# Tuning a nanobody against ribosome hibernation promoting factor

Our target was ribosome hibernation promoting factor from the Bacteroidota/Chlorobiota group, a protein that helps bacteria keep idle ribosomes dormant.

The target sequence: MKINITARKFKAHDTLKEFIEAEVSSLNKFTDEIMDADVILSFQNSTNSQKTAEIILKVPGQILTATETTDDFPKSVSAVVEKLNRQIQKLKTKRNNH

The starting nanobody, 113 residues long: QVQLVESGGGLVQPGRSLRLSCAASGYIFEYARMAWYRQAPGKQRELVASISSFGTTDYADSVKGRFTISRDNGKNTVYLQMNSLKPEDTAVYYCNVFSSKYWGQGTQVTVSS

This is the structural model for those sequences.
């Protein structure tokens, strides 16, 4: 799985990148093959207090996406990963049922 | 700085229970998925269980219904309750920040008559 991290209008520290890579990689070990993951970090407001994470997963035959905004990028990433894990579980159920 | 310290391993008879603990330090514990792995002699390390920061769990088929992973974020601790232990569960058990380079030192679990 290839992981691309884009931080809009700021530089993400290596510690944050490492956390994101671990959390996104966790999706690949429990589910079907994920080819690519694009992680987009942004601020929702001008005071930089609303921190949005968006993750776009390319899987065979479709794209899965989720977004969360919280006061902390690791928290937003964790919430997005939880949502994507649910979407992947639903996808596995559909594929097992044809 | 991430530190993981396992405890609670030991020698037990088949059918008995053990509870492993992993004391974690570092800010990433609150938001990180945490895992227990095990490695038996001559075998590859395998995932036993994981738990998200939201409490969502996943288990290897070989331990489903017997093992329970849990976490207490107030104590920065992850647990593995191991019931109905079998000789096949004999291994060194490791705490890990899931999908990362951060590992504990391991604790030995031996299930034998």
């Amino acid at each position: 799985m290839k992981i691309n991290i884009t931080a809009r209008k700021f530089k993400a520290h290596d510690t944050l990148k490492e956390f994101i890579e671990a959390e996104v990689s966790s999706l690949n070990k429990f589910t079907d093959e994920i080819m690519d993951a694009d992680v987009i970090l942004s601020f929702q407001n001008s005071t930089n207090s609303q921190k949005t994470a968006e993750i776009i997963l390319k899987v065979p035959g479709q794209i899965l996406t989720a977004t969360e905004t919280t006061d902390d990028f690791p928290k937003s990433v964790s919430a997005v990963v939880e949502k994507l894990n649910r979407q992947i579980q639903k996808l596995k159920t559909k594929r097992n049922n044809h | 700085q991430v530190q993981l310290v396992e405890s609670g391993g030991g020698l037990v008879q088949p059918g008995r229970s053990l509870r492993l603990s992993c004391a974690a330090s570092g800010y990433i514990f609150e938001y990180a998925r945490m895992a227990w792995y095990r490695q038996a002699p001559g075998k590859q390390r395998e995932l036993v269980a994981s738990i998200s920061s939201f409490g969502t769990t996943d288990y290897a088929d070989s331990v489903k219904g017997r093992f329970t992973i849990s976490r207490d974020n107030g104590k920065n601790t992850v647990y593995l309750q191991m019931n109905s232990l079998k000789p096949e569960d004999t291994a060194v058990y490791y705490c890990n920040v899931f999908s990362s380079k951060y590992w504990g030192q391991g604790t030995q679990v031996t299930v034998s008559s």

The site lay mainly on two target helices, one presenting residues from T15 to F30 and the other from P74 to N85, with D72 in a nearby loop. Numbering runs sequentially along each chain and follows no antibody scheme.

All structures and binding changes here were computational predictions, and none was checked by experiment. A script chose the substitutions, always in the nanobody, and each variant was compared with the parent, the best design up to that point.

## 1. Positions 53 and 98

We begin with S to D at position 53, in CDR2, and F to L at position 98, in CDR3. S53 had hydrogen-bonded to target S78, while F98 lay against target S26 and K29.

The result was a large predicted loss, with no reliable binding arrangement. Adding charge at a neutral hydrogen bond and shrinking an aromatic contact were both plausible costs.

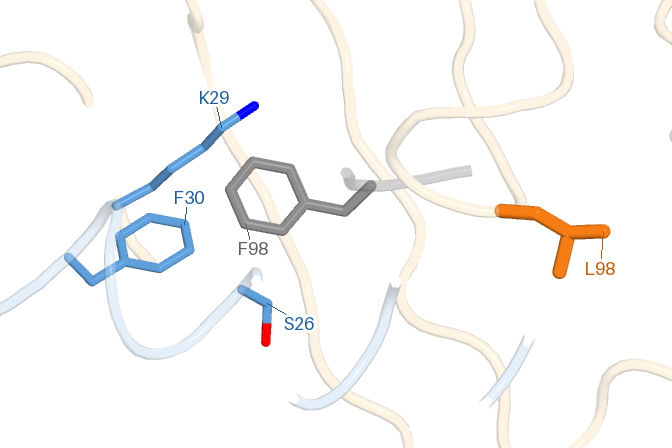
F to L at position 98, overlaid on the parent's pose near target S26, K29 and F30, with the old side chain gray, the new one orange and target residues blue. In every panel, a dashed line is a polar contact in that particular model; only those that persist from model to model count as bonds in the text.

## 2. Positions 27 and 54

Next came Y to F at position 27, in CDR1, and F to P at position 54, in CDR2. Y27 had only grazed target D72, whereas F54 rested on target S78, A79 and E82.

This pair was predicted to weaken binding greatly, and its placement was uncertain. Proline removes a broad ring and restricts the backbone, which may have disturbed CDR2, though the lost hydroxyl at 27 could also have mattered.

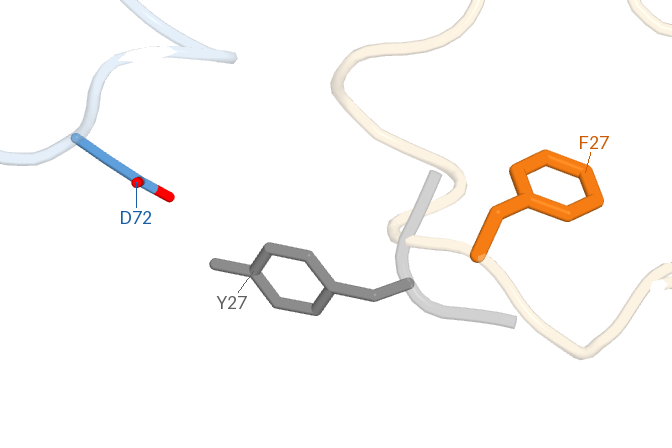
Y to F at position 27, overlaid on the parent's pose beside target D72.

## 3. Positions 32 and 98

This variant combined A to M at position 32, in CDR1, with F to Y at position 98. A32 had touched target F19, and F98 target S26 and K29.

Predicted binding fell sharply, leaving no dependable model of the complex. Both side chains grew, so crowding was one possible explanation.

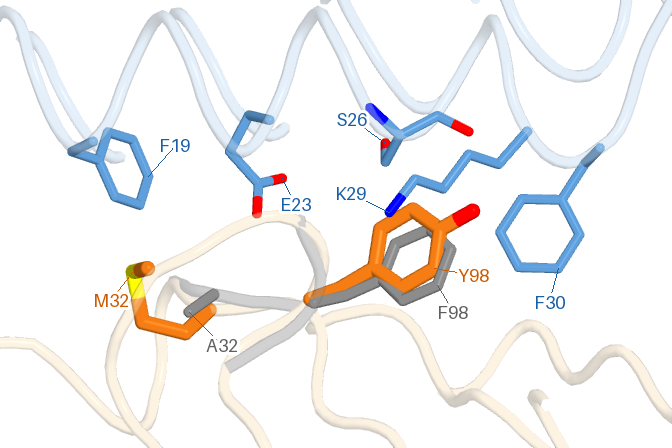
F to Y at position 98 and A to M at position 32, overlaid on the parent's pose near target F19, E23, S26, K29 and F30.

## 4. Positions 54 and 102

Here we had F to Y at position 54 and Y to G at position 102, in CDR3. F54 had covered target S78, A79 and E82, and Y102 had both leaned on target E18 and hydrogen-bonded to it.

The outcome was a predicted loss. Y54 kept the same neighbours, but G102 made no lasting contact. Giving up the tyrosine at E18 seemed the likelier cost.

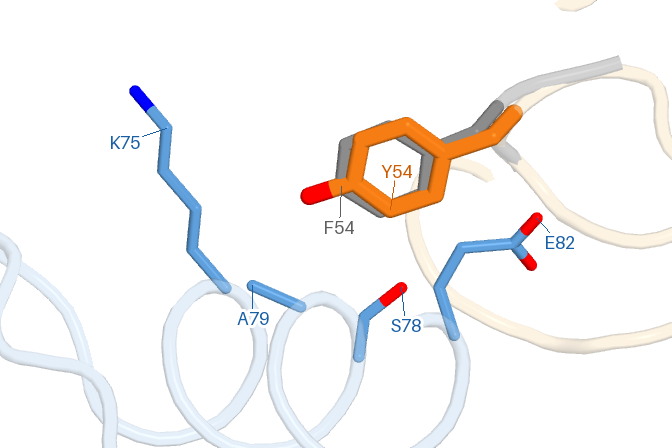
F to Y at position 54, with target K75, S78, A79 and E82.

## 5. Positions 33, 98 and 99

Three substitutions arrived together: R to I at position 33, F to Y at position 98 and S to H at position 99. R33, in CDR1, had made a backbone hydrogen bond to target E23. F98 had met target S26 and K29, and S99 target A22 and S25.

They were predicted to diminish binding severely, and no trustworthy pose emerged. Perhaps the larger CDR3 residues fitted poorly against the helix, or removing arginine near acidic E23 was costly.

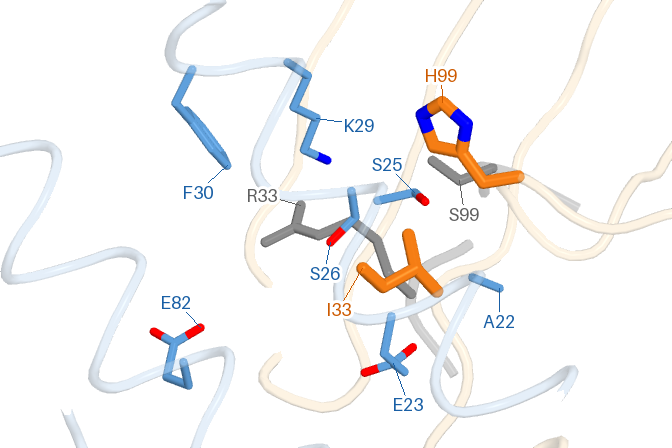
S to H at position 99 and R to I at position 33, with target residues including A22, E23, S25 and S26.

## 6. Positions 53 and 56

Within CDR2, the script made S to N at position 53 and T to I at position 56. The original residues had hydrogen-bonded to target S78 and E82, respectively.

Binding was predicted to weaken. N53 preserved the bond to S78, but I56 merely brushed E82. Isoleucine cannot hydrogen-bond through its side chain, so it probably suited this polar surface poorly.

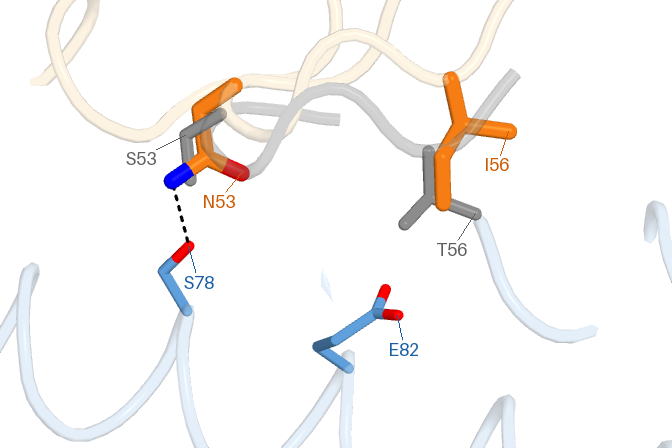
S to N at position 53 and T to I at position 56, with target S78 and E82.

## 7. Positions 27 and 58

Y to F at position 27 was now paired with D to N at position 58, in CDR2. Y27 had been at the fringe of target D72, and D58 had no persistent contact.

A large predicted loss followed, without a credible pose. The parent's sparse contacts at these positions did not explain it.

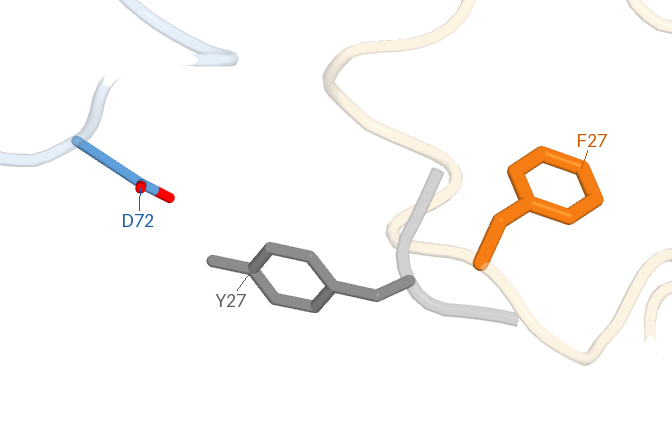
Y to F at position 27, superimposed on the parent's pose next to target D72.

## 8. Positions 27 and 50

This time Y to F at position 27 accompanied S to G at position 50, in CDR2. Y27 had skimmed target D72, while S50 made no regular contact.

The variant was predicted to bind far more weakly and could not be placed reliably. Contacts again offered little explanation. All three variants carrying F27 had fared badly, but none tested it alone.

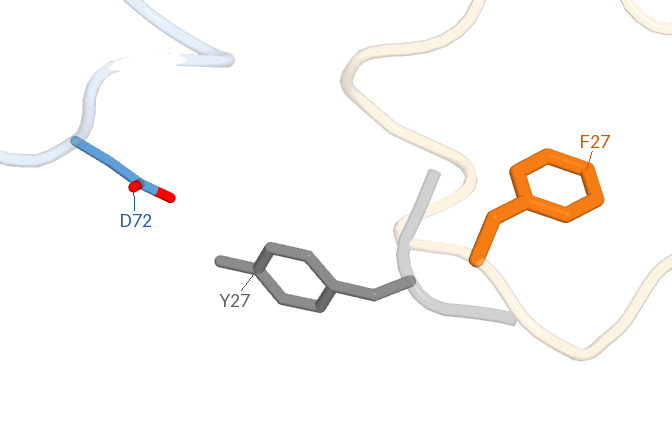
Target D72 and Y to F at position 27, with the variant laid over the parent's pose.

## 9. Positions 50 and 56

Now consider S to G at position 50 with T to I at position 56. S50 had lacked a stable target partner, and T56 had hydrogen-bonded to target E82.

Together they brought a steep predicted loss and an unresolved binding arrangement. Glycine may have loosened the base of CDR2, compounding the removal of a polar contact.

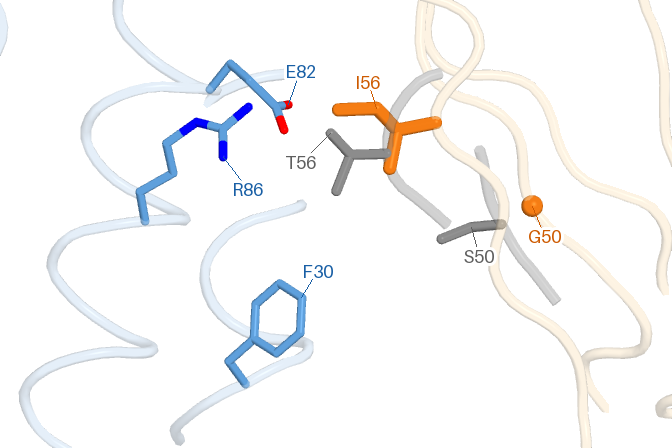
T to I at position 56 and S to G at position 50, with target F30, E82 and R86.

## 10. Positions 28 and 56

The next pair was I to F at position 28, in CDR1, and T to R at position 56. I28 had touched target F19, and T56 had its hydrogen bond to target E82.

This gave a predicted gain, and the variant became the parent. F28 reached across target T15, L16, F19 and P74, probably covering this largely hydrophobic patch better than isoleucine had. R56 formed a salt bridge with E82, although it also approached the positively charged target R86. Either substitution could have supplied the gain.

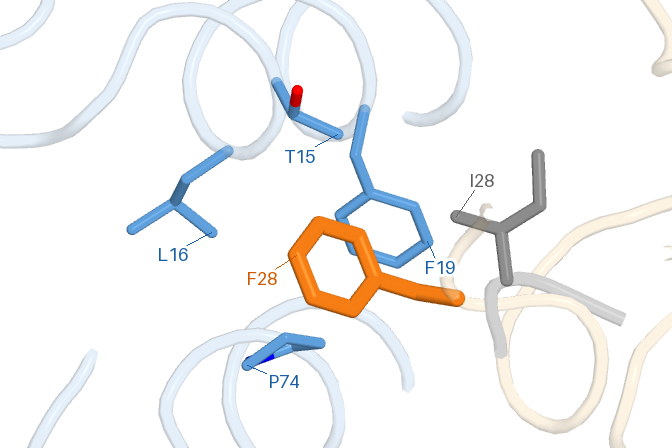
I to F at position 28, with target T15, L16, F19 and P74.

## 11. Positions 54 and 99

Onto that parent went F to Y at position 54 and S to T at position 99. F54 had lain along target S78, A79 and E82, and S99 against target A22 and S25.

These were predicted to diminish binding substantially. Y54 retained the same partners, while T99 kept A22 but lost S25. Threonine's branch may have been awkward against the helix, though so small a contact change hardly explained the size of the loss.

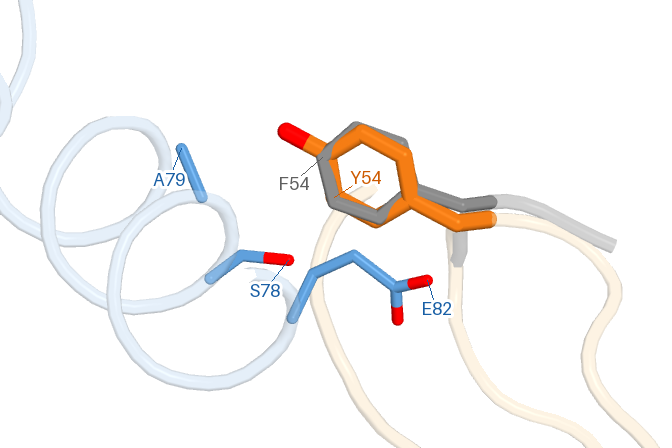
F to Y at position 54, with target S78, A79 and E82.

## 12. Positions 31 and 100

We turn to Y to R at position 31, in CDR1, and S to N at position 100, in CDR3. Y31 had nestled against target F19, P74 and K75, with a backbone hydrogen bond to target S78. S100 had scarcely reached target A22.

The predicted loss was large, and no convincing pose was found. Arginine removed a ring that spanned both helices and probably brought positive charge near K75, making it the stronger suspect.

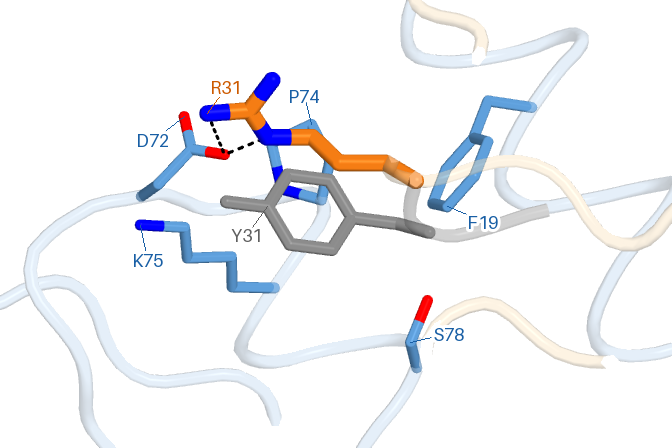
Y to R at position 31, with target F19, D72, P74, K75 and S78.

## 13. Positions 28 and 58

Two tyrosines came in: F to Y at position 28 and D to Y at position 58. F28 had covered target T15, L16, F19 and P74. In this parent, D58 lay against target K29 and formed a salt bridge with it.

Predicted binding was essentially unchanged, and the parent stayed. Y28 kept the same patch, Y58 touched K29 without the salt bridge, and nanobody R56 picked up target N85. The added contact may have offset the lost charge pair.

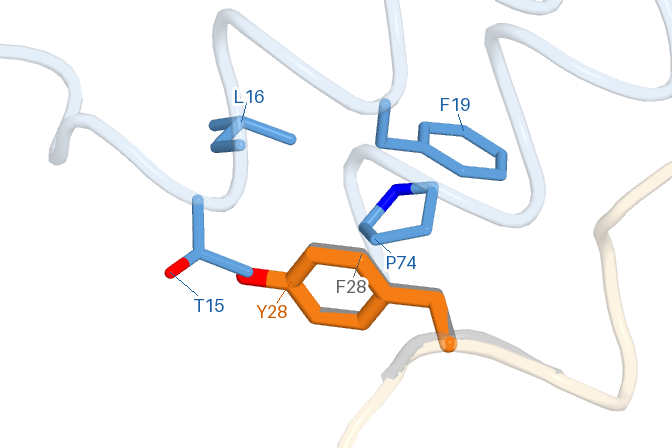
F to Y at position 28, with target T15, L16, F19 and P74.

## 14. Positions 54 and 101

This variant carried F to G at position 54 and K to S at position 101. F54 had sat on target S78, A79 and E82, while K101, in CDR3, formed a salt bridge with target E18.

It was predicted to weaken binding drastically, with no secure placement. Stripping an interaction from each helix at once likely left too little support.

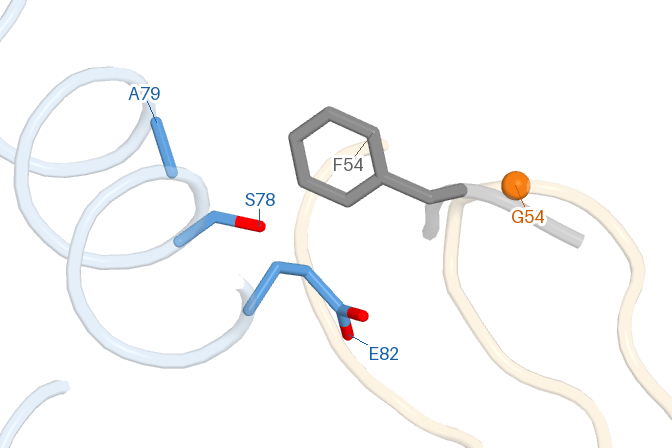
F to G at position 54, with target S78, A79 and E82.

## 15. Positions 27, 31 and 32

CDR1 received Y to W at position 27, Y to L at position 31 and A to K at position 32. All three had contacted target F19 in this parent. Y27 also met target T15, and Y31 met target P74 and K75 while bonding through backbone to S78.

A heavy predicted loss resulted, and the pose was indeterminate. Reshaping so much around F19, and putting a charge beside it, probably disrupted the hydrophobic fit.

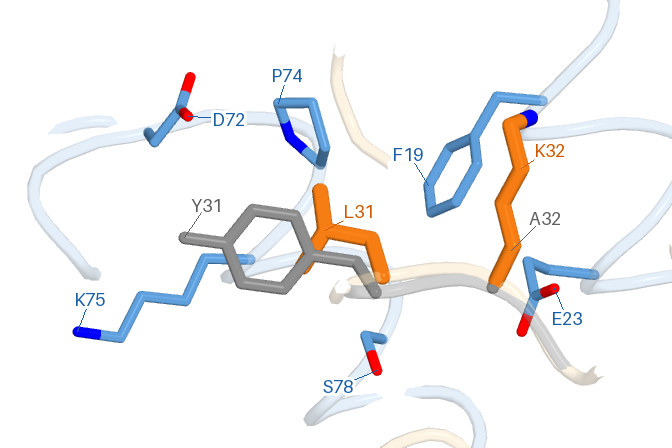
Y to L at position 31 and A to K at position 32, overlaid on the parent's pose near target residues including F19, E23, P74 and K75.

## 16. Positions 50, 54 and 56

CDR2 received S to D at position 50, F to Y at position 54 and R to E at position 56. S50 had just reached target K29, and F54 had rested on target S78, A79 and E82. R56 had paired with target E82, close to target R86.

The combination was predicted to boost binding and became the parent. D50 lay against K29 and formed a salt bridge with it. Y54 stayed on E82, and both Y54 and E56 hydrogen-bonded to target N85. Elsewhere in the nanobody, Y31 traded its backbone bond to S78 for packing, and Y102 settled against E18.

The new charge pair and relief of repulsion near R86 may have outweighed losing the E82 salt bridge. Y54 had reached N85 in neither earlier appearance, so its contribution probably depended on its neighbours.

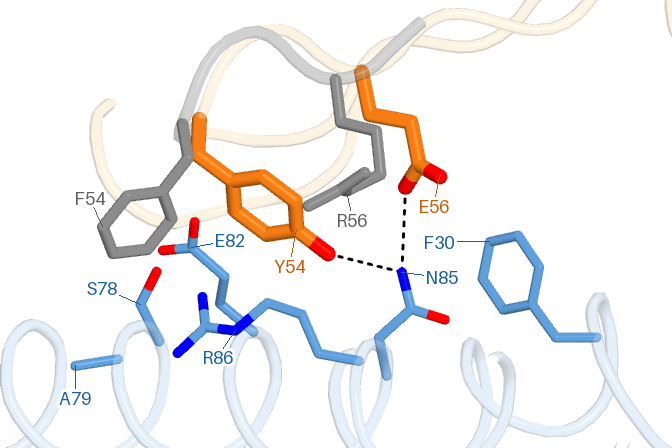
F to Y at position 54 and R to E at position 56, with target F30, S78, A79, E82, N85 and R86.

## 17. Positions 26 and 28

Back in CDR1 came G to Y at position 26 and F to Y at position 28. G26 had grazed target T15, and F28 had covered target T15, L16, F19 and P74.

These were predicted to strengthen binding, and both were kept. Y28 held the same patch while adding hydrogen bonds to T15 and the backbone of L16. Y26 only brushed F19. Nanobody Y27 lost its packing on T15 and F19, and Y102 its packing on E18.

The new hydrogen bonds plausibly helped. They had been absent when Y28 appeared in variant 13, so Y26 or the revised CDR2 may have helped position the ring.

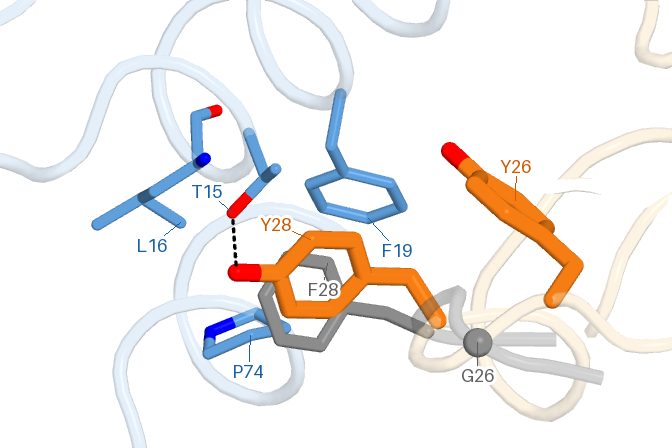
F to Y at position 28 and G to Y at position 26, with target T15, L16, F19 and P74.

## What the predictions favored

Variant 17 was the best overall, with a confidently modelled interface and a large predicted gain over the start. It carried the new residues Y26, Y28, D50, Y54 and E56.

The final sequence: QVQLVESGGGLVQPGRSLRLSCAASYYYFEYARMAWYRQAPGKQRELVADISSYGETDYADSVKGRFTISRDNGKNTVYLQMNSLKPEDTAVYYCNVFSSKYWGQGTQVTVSS

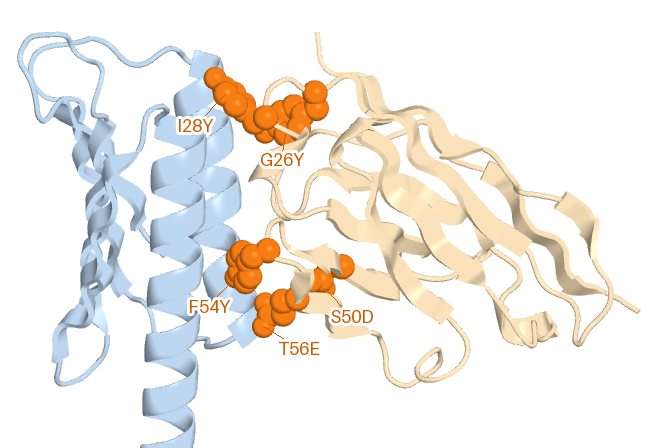
The whole final complex, with the target pale blue, the nanobody pale orange and side chains that differ from the start as orange spheres.

The predictions favored aromatic cover around target F19. Nanobody Y28 joined that patch to hydrogen bonds at T15 and L16, while Y31 spanned F19, P74, K75 and S78.

They also favored complementary charges, with nanobody D50 and D58 at target K29, and nanobody K101, beside the hydrogen-bonding Y102, at target E18. Polar side chains suited the second helix: nanobody S53 bonded to S78, and Y54 and E56 to N85, with the Y54 ring resting on E82. Along the first helix, nanobody R33 made a backbone bond to E23 and touched F30, F98 lay on S26 and K29, and the small S99 fitted against A22.

Because substitutions always came in groups, the cautions remain inferences. The predictions argued against removing rings at nanobody positions 31, 54, 98 and 102, enlarging the small residues at 32 and 99, and placing phenylalanine at 27, glycine at 50 or isoleucine at 56.